The starting design was a nanobody (VHH) that sat with its three CDR loops and part of its framework against a putative Se/S carrier protein-like domain-containing protein from Bacillota.

Starting design: QVQLQESGGGLVQAGGSLRLSCTTSGRTFTILLLSWFRQAPGEEREFVGAIRSSDGSTDYADSVKGRFTISRDNAKNTFYLQMNSLKTEDTAVYYCAAIALSLRVRGGLFSYWGQGTQVTVSS

Target, possibly one domain of the full protein: MLDKTFILFSFEKFEEPAAALDKLKDLEKARLIPLPSQIDAGCGFALRILERDLPLALNRLTKRDYDGIFLMKRDKNGRMLIEKYVF

In silico complex, binder last:
Amino acid sequence: MLDKTFILFSFEKFEEPAAALDKLKDLEKARLIPLPSQIDAGCGFALRILERDLPLALNRLTKRDYDGIFLMKRDKNGRMLIEKYVF
Amino acid sequence: QVQLQESGGGLVQAGGSLRLSCTTSGRTFTILLLSWFRQAPGEEREFVGAIRSSDGSTDYADSVKGRFTISRDNAKNTFYLQMNSLKTEDTAVYYCAAIALSLRVRGGLFSYWGQGTQVTVSS
């Protein structure tokens, strides 16, 4: 369910999350969140978007704008599951 | 690398139906997600629906649920958007977009977009 699943972008540098969000701020559910503990990255914030918005996001961001891409979903018990987005 | 070509757009009366096609081509990548977006004049592109390649699951924007259906023909490398019960509000340029993983370059995910096809719904 693409409208119930999120994508997280991780970042290396502390200035990168806000700059990336600025490019995506028109997307309904785009926001910064504290970096989940399952993700090891240089910056303590992640950019969250709806999975269905990923094609738009990748059209606007370049590889220099982020470090990694992750899928965030919840299991039937409400626990957050985070996986590296399929490579 | 991935090339997308939409077809099937045109003029249709409200209440009518239209089927759009998105033919994919190219080598050395895997399509993970195929999506349809649309854009009316003066507006941002908006999500219409998508199909995930791994399991064939689909999802749709609330505005089109129950009226639009996405399907795939693997033999023809073609995805379809079946649009039923069309409304004047569905008038837009429709784009297919793909998320693909490159198998040959230092990799990552890329989005690829077609040129768009015009759908006009008259009252």

All structures and outcomes here came from computational prediction, not from experiments. Numbering is sequential along each chain, with no antibody scheme applied.

Framework residues F37 and W113 lay against the target's helical P55 and L56, while I99 and S111 of CDR3 met the same helical stretch. L32 and L109 touched the target's Y85. In CDR2, the binder's R52 formed a salt bridge with target E51. The target has an R52 of its own, which rested against framework F47.

The first variant, F110D, ranked higher than the start and became the working design. The CDR3 phenylalanine had leaned on the target's K63, whereas the aspartate only grazed target L58. Elsewhere, binder D59 gained a salt bridge to target R52. An acid may suit the neighborhood of a lysine, although no bridge to K63 appeared at this stage.

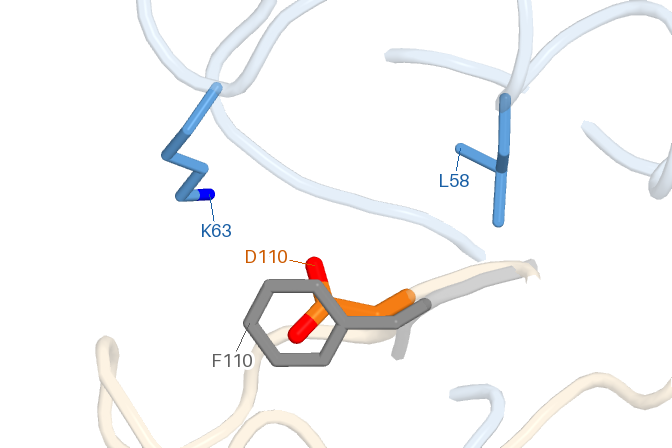
F110D beside target L58 and K63, with the old side chain in gray, the new one in orange and target residues in blue. Here and below, any dashes link polar atoms that lie close in one sampled model; the text follows the consensus of the predictions, so the two can differ.

R52E ranked far lower than the working design. The binder's arginine had touched target L2 and paired with E51, and with glutamate there the nanobody could not be placed reliably. Setting one acid against another was the likely cause.

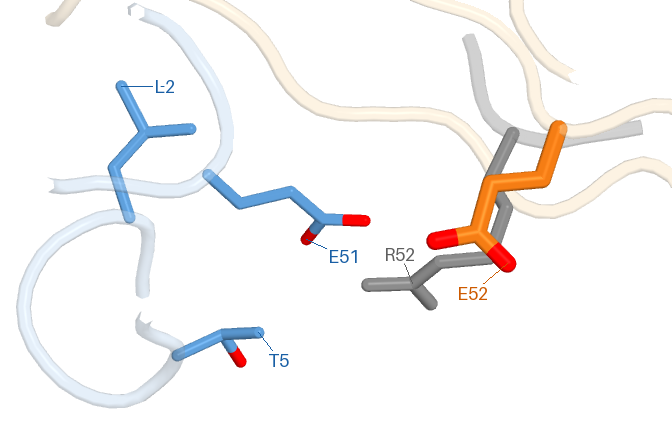
R52E with target L2, T5 and E51.

R52F was predicted to destabilize the complex greatly. The ring lay against target E51 but could not pair with its charge, and binder L33 and D59 lost contact with target L2. Bulk alone seemed a poor substitute for the arginine.

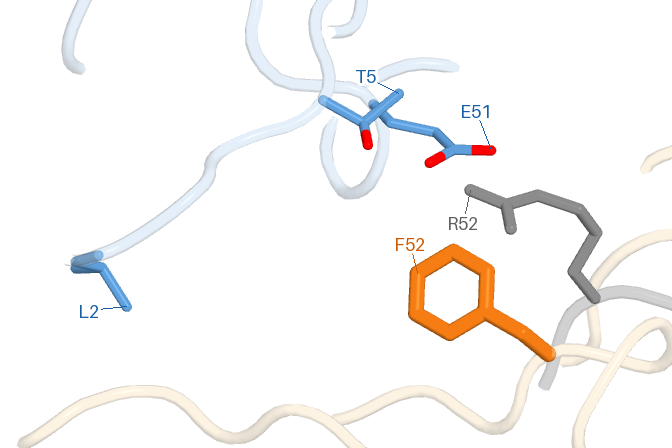
R52F with target L2, T5 and E51.

R52E+D59W was far inferior by the score. It removed both CDR2 salt bridges, to target E51 and R52, and no dependable binding arrangement emerged. R52E had done similar harm alone, so the tryptophan's own effect remained unknown.

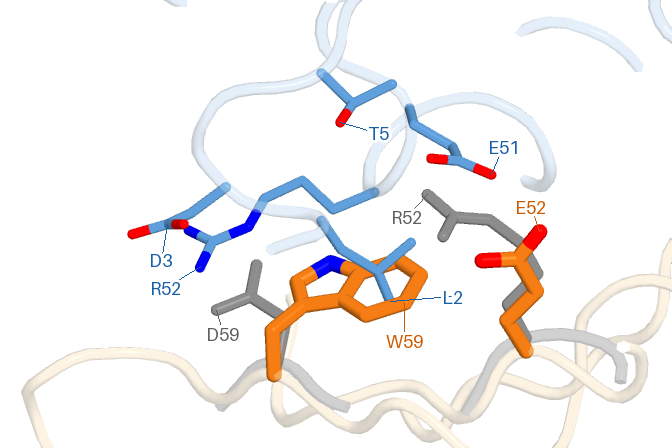
R52E+D59W laid onto the earlier design's pose, with target L2, D3, T5, E51 and R52.

A50I+R52W also ranked far lower. The small alanine had only brushed target L2, and the arginine had supplied the bridge to E51. The variant's position on the target was too uncertain to give new contacts. Lost charge pairing, crowding by two bulky side chains, or both could have been responsible.

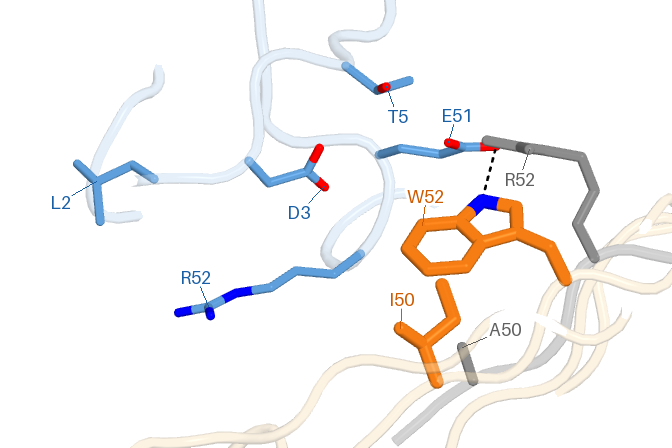
A50I+R52W near target L2, D3, T5, E51 and R52.

G108T was expected to enhance affinity and was carried forward. The CDR3 glycine had made no lasting contact, and threonine just reached the target's K63. Binder S111 regained a hydrogen bond to the backbone of target P55, while D59 lost one to target D3. Threonine may have helped by making the loop less flexible.

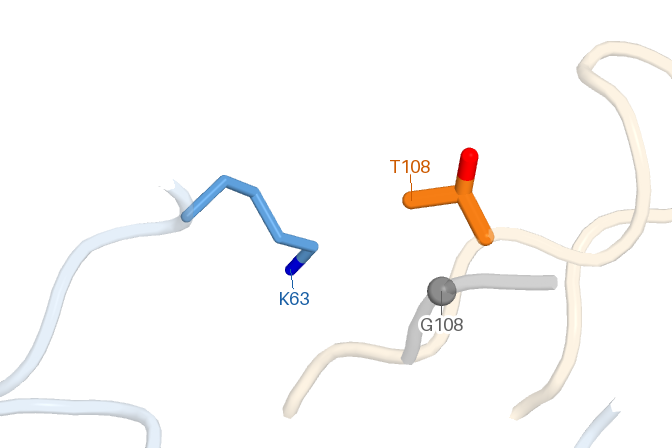
G108T beside target K63.

I99V was superior by the score and joined the working design. Isoleucine had touched target L54 and P55; valine kept both and added L58, although binder L33 slipped off target L2. The shorter branched side chain perhaps let CDR3 settle closer to this hydrophobic helical surface.

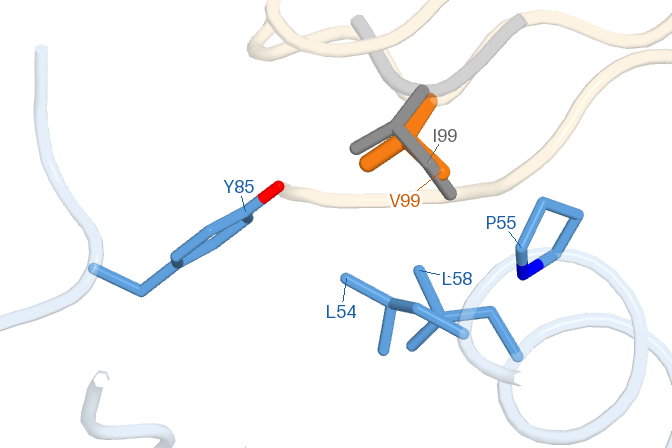
I99V among target L54, P55, L58 and Y85.

S54Y left the ranking about the same and was not kept. Neither serine nor tyrosine at this CDR2 position engaged the target steadily, which suggests that the added ring had little to work with.

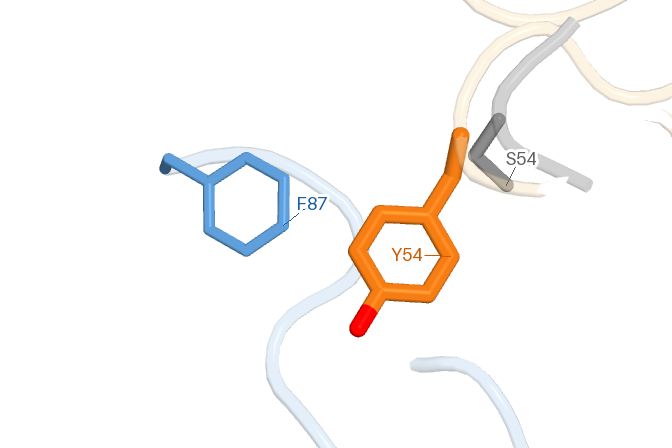
S54Y with target F87.

L32F+L33V, in CDR1, was expected to reduce affinity. Position 32 kept target F87 but lost Y85, and position 33 traded target P55 for M1. CDR2 also lost contacts near the target's N-terminus. Leaving the hydrophobic surface around Y85 and P55 may have been costly, but the two mutations' shares could not be separated.

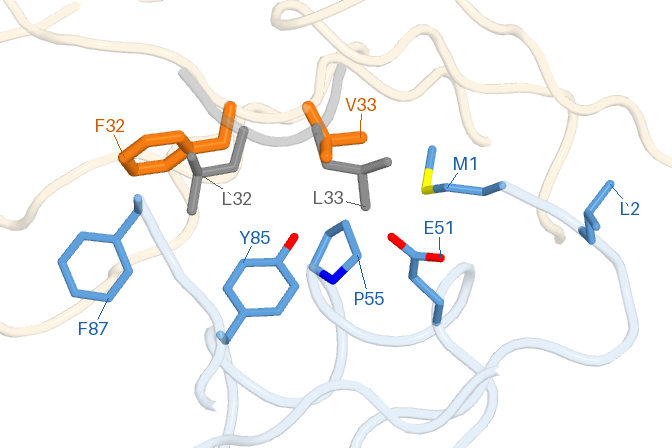
L32F+L33V with target M1, L2, E51, P55, Y85 and F87.

L32D+L109F ranked lower. The CDR3 phenylalanine gave up target L58, kept Y85 and reached I69, V86 and F87, while the aspartate lost Y85 and retained F87. Burying a charge beside aromatic rings may have outweighed the wider contact at 109, though neither mutation was tried alone.

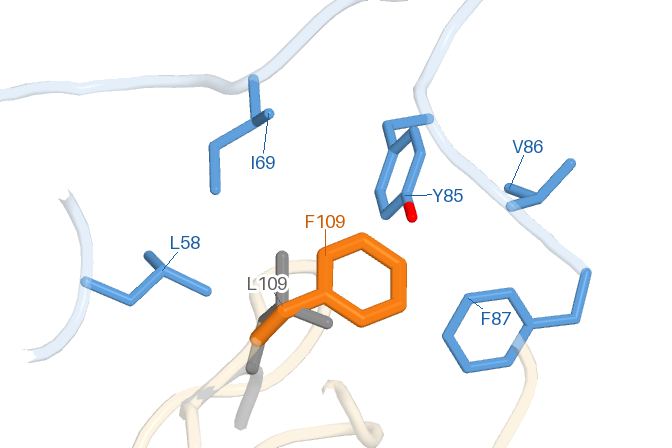
L109F with target L58, I69, Y85, V86 and F87.

L101P+S111V was predicted to stabilize the complex, and both CDR3 mutations entered the working design. Proline preserved the contact with target V86. Valine gave up serine's hydrogen bonds to the backbone of target P55 and N59 but stayed against P55 and L58. Meanwhile, binder L33 shifted from target P55 to L54, and binder R52 from target L2 to L71, near K73. A stiffer loop, a more hydrophobic contact with the helix, or both might explain the gain.

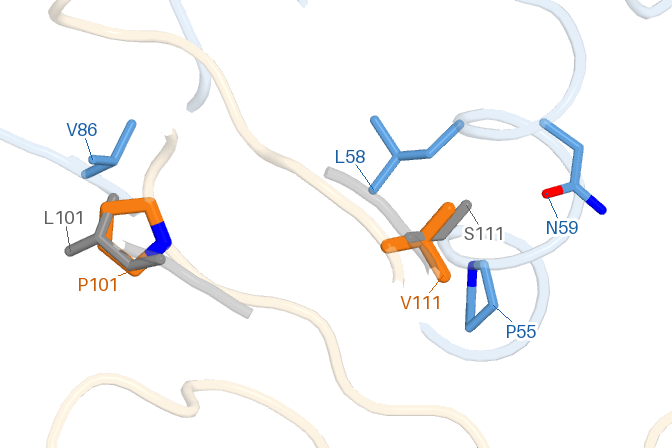
L101P+S111V with target P55, L58, N59 and V86.

D55G made no appreciable difference to the score, and the aspartate stayed. It had formed a salt bridge from CDR2 to target K73, which glycine could not replace. That bridge apparently added little, as is common for charge pairs exposed to water.

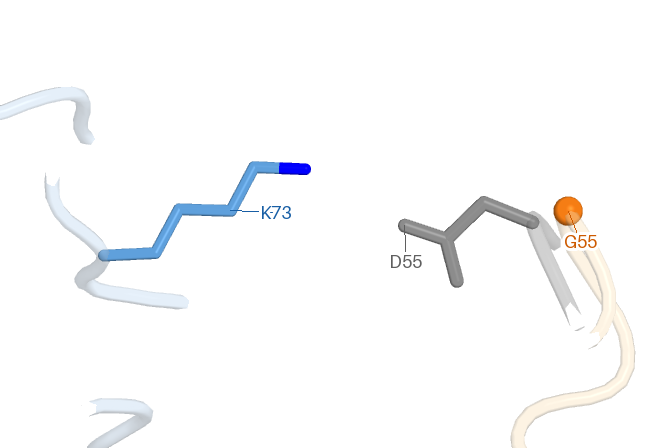
D55G beside target K73.

L32I ranked about level with the working design and was set aside. Both isomers rested on target Y85, so the site seemed indifferent to where the aliphatic chain branched.

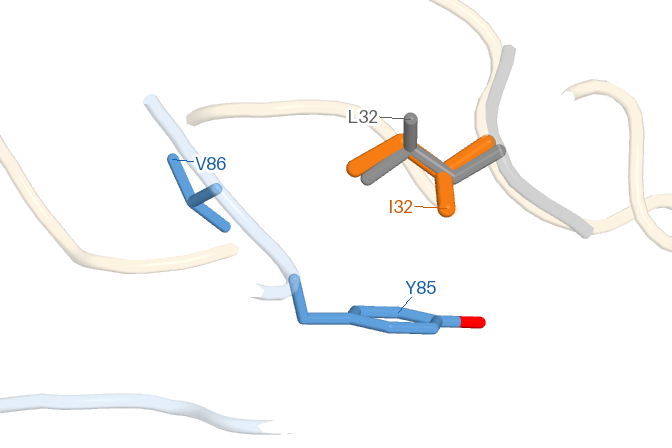
L32I with target Y85 and V86.

With D59Q, predicted affinity was essentially unchanged, and the mutation was not adopted. The salt bridge to target R52 gave way to a hydrogen bond with target E51, so one polar contact may have compensated for the other.

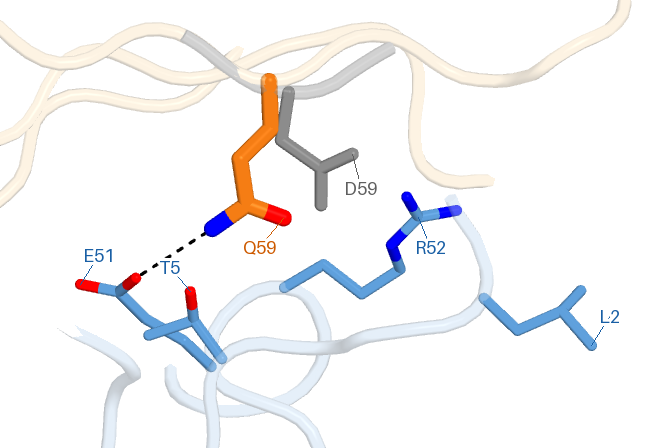
D59Q with target L2, T5, E51 and R52.

R52N was inferior by the score. Asparagine hydrogen-bonded to target E51 but lost the arginine's salt bridge and its contact with target L71. A short, neutral polar group appeared to do only part of the job, even though it removed a positive charge from near target K73.

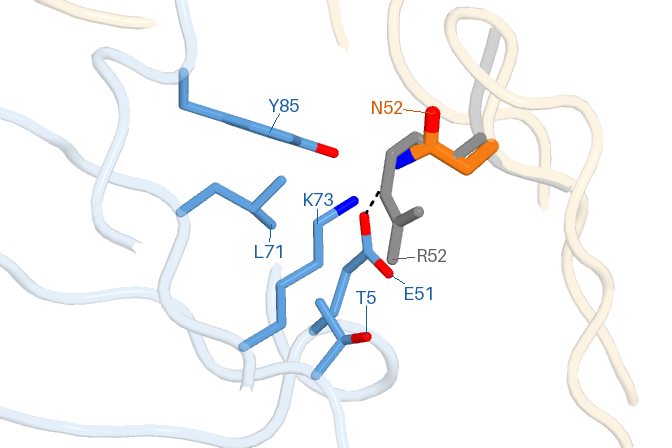
R52N with target T5, E51, L71, K73 and Y85.

L32Y was predicted to destabilize the complex. Tyrosine still met target Y85, but binder L33 moved from target L54 to P55, D55 lost its bridge to target K73, and P101 left target V86. The larger ring may have nudged the loops out of position.

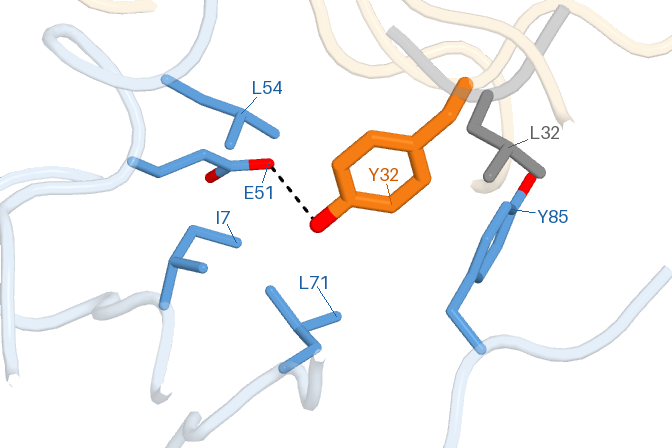
L32Y with target I7, E51, L54, L71 and Y85.

S102D ranked about the same and was not retained. Where the CDR3 serine had only skimmed target K63, aspartate formed a salt bridge with it. However, binder V105 lost its contact with that lysine and L109 lost a backbone hydrogen bond to it, which plausibly cancelled the gain.

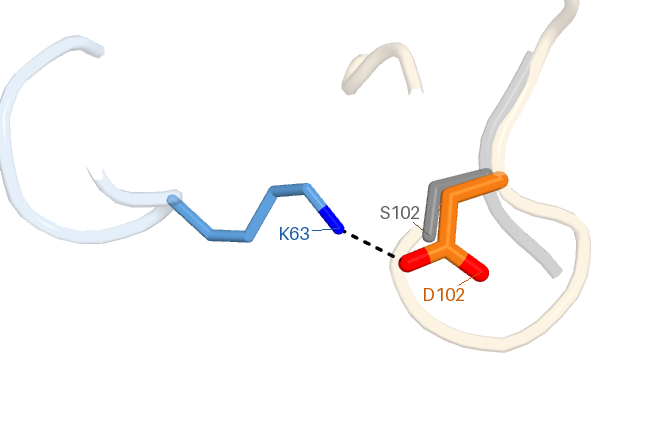
S102D beside target K63.

L33F+D55N was expected to reduce affinity sharply. Phenylalanine kept target E51 and L54 and added P55, while asparagine lost the bridge to target K73. Binder R52 came away from target L71, and A97 from target P55. Since D55G had shed the same bridge harmlessly, crowding by the ring was the likelier cause, but L33F was not tested alone.

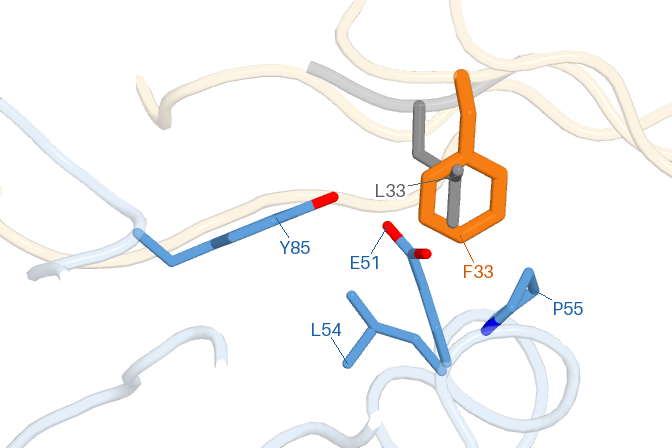
L33F with target E51, L54, P55 and Y85.

S57T+V99T scored much like the working design, which stayed as it was. Binder position 57 had no stable target contact before or after. Threonine at 99 held target L54 but lost P55 and L58. The contacts did not explain why this cost so little, though threonine is close to valine in shape.

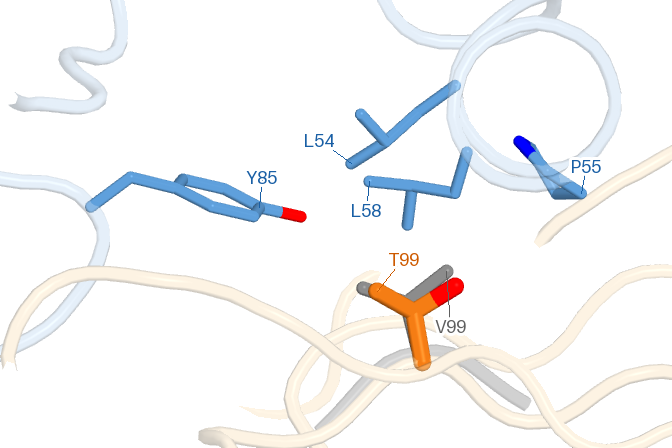
V99T with target L54, P55, L58 and Y85.

The best design overall carried I99V+L101P+G108T+F110D+S111V, all in CDR3. It ranked far higher than the start, and its interface was predicted with confidence.

Final design: QVQLQESGGGLVQAGGSLRLSCTTSGRTFTILLLSWFRQAPGEEREFVGAIRSSDGSTDYADSVKGRFTISRDNAKNTFYLQMNSLKTEDTAVYYCAAVAPSLRVRGTLDVYWGQGTQVTVSS

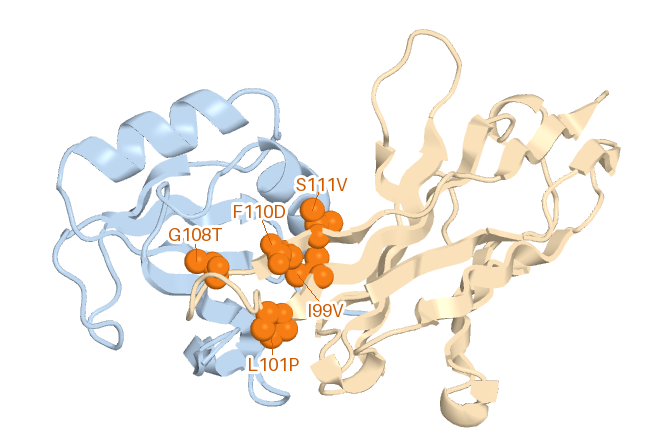
The whole final complex, with the target in pale blue, the binder in pale orange and the side chains that differ from the start as orange spheres.

Taken together, the predictions favored compact hydrophobic side chains over the target's L54, P55 and L58: valines at binder positions 99 and 111 and leucines at 33 and 109, flanked by framework F37 and W113. Threonine was tolerated at 99 alongside S57T. At the target's Y85 and V86, they favored leucine or isoleucine at binder position 32, together with P101, which arrived jointly with V111. Around target K63, the preferred CDR3 offered T108, a backbone hydrogen bond from L109, and D110, which bridged to the lysine in the final complex.

The clearest preference was for arginine at binder position 52, facing target E51, since every variant that replaced it ranked lower. Salt bridges from binder positions 55, 59 and 102 looked optional. The predictions argued against an acid or an aromatic ring at binder position 52 and against tyrosine at 32. Less certainly, because the evidence came from paired mutations, they also disfavored phenylalanine or aspartate at 32 and a change in size at 33.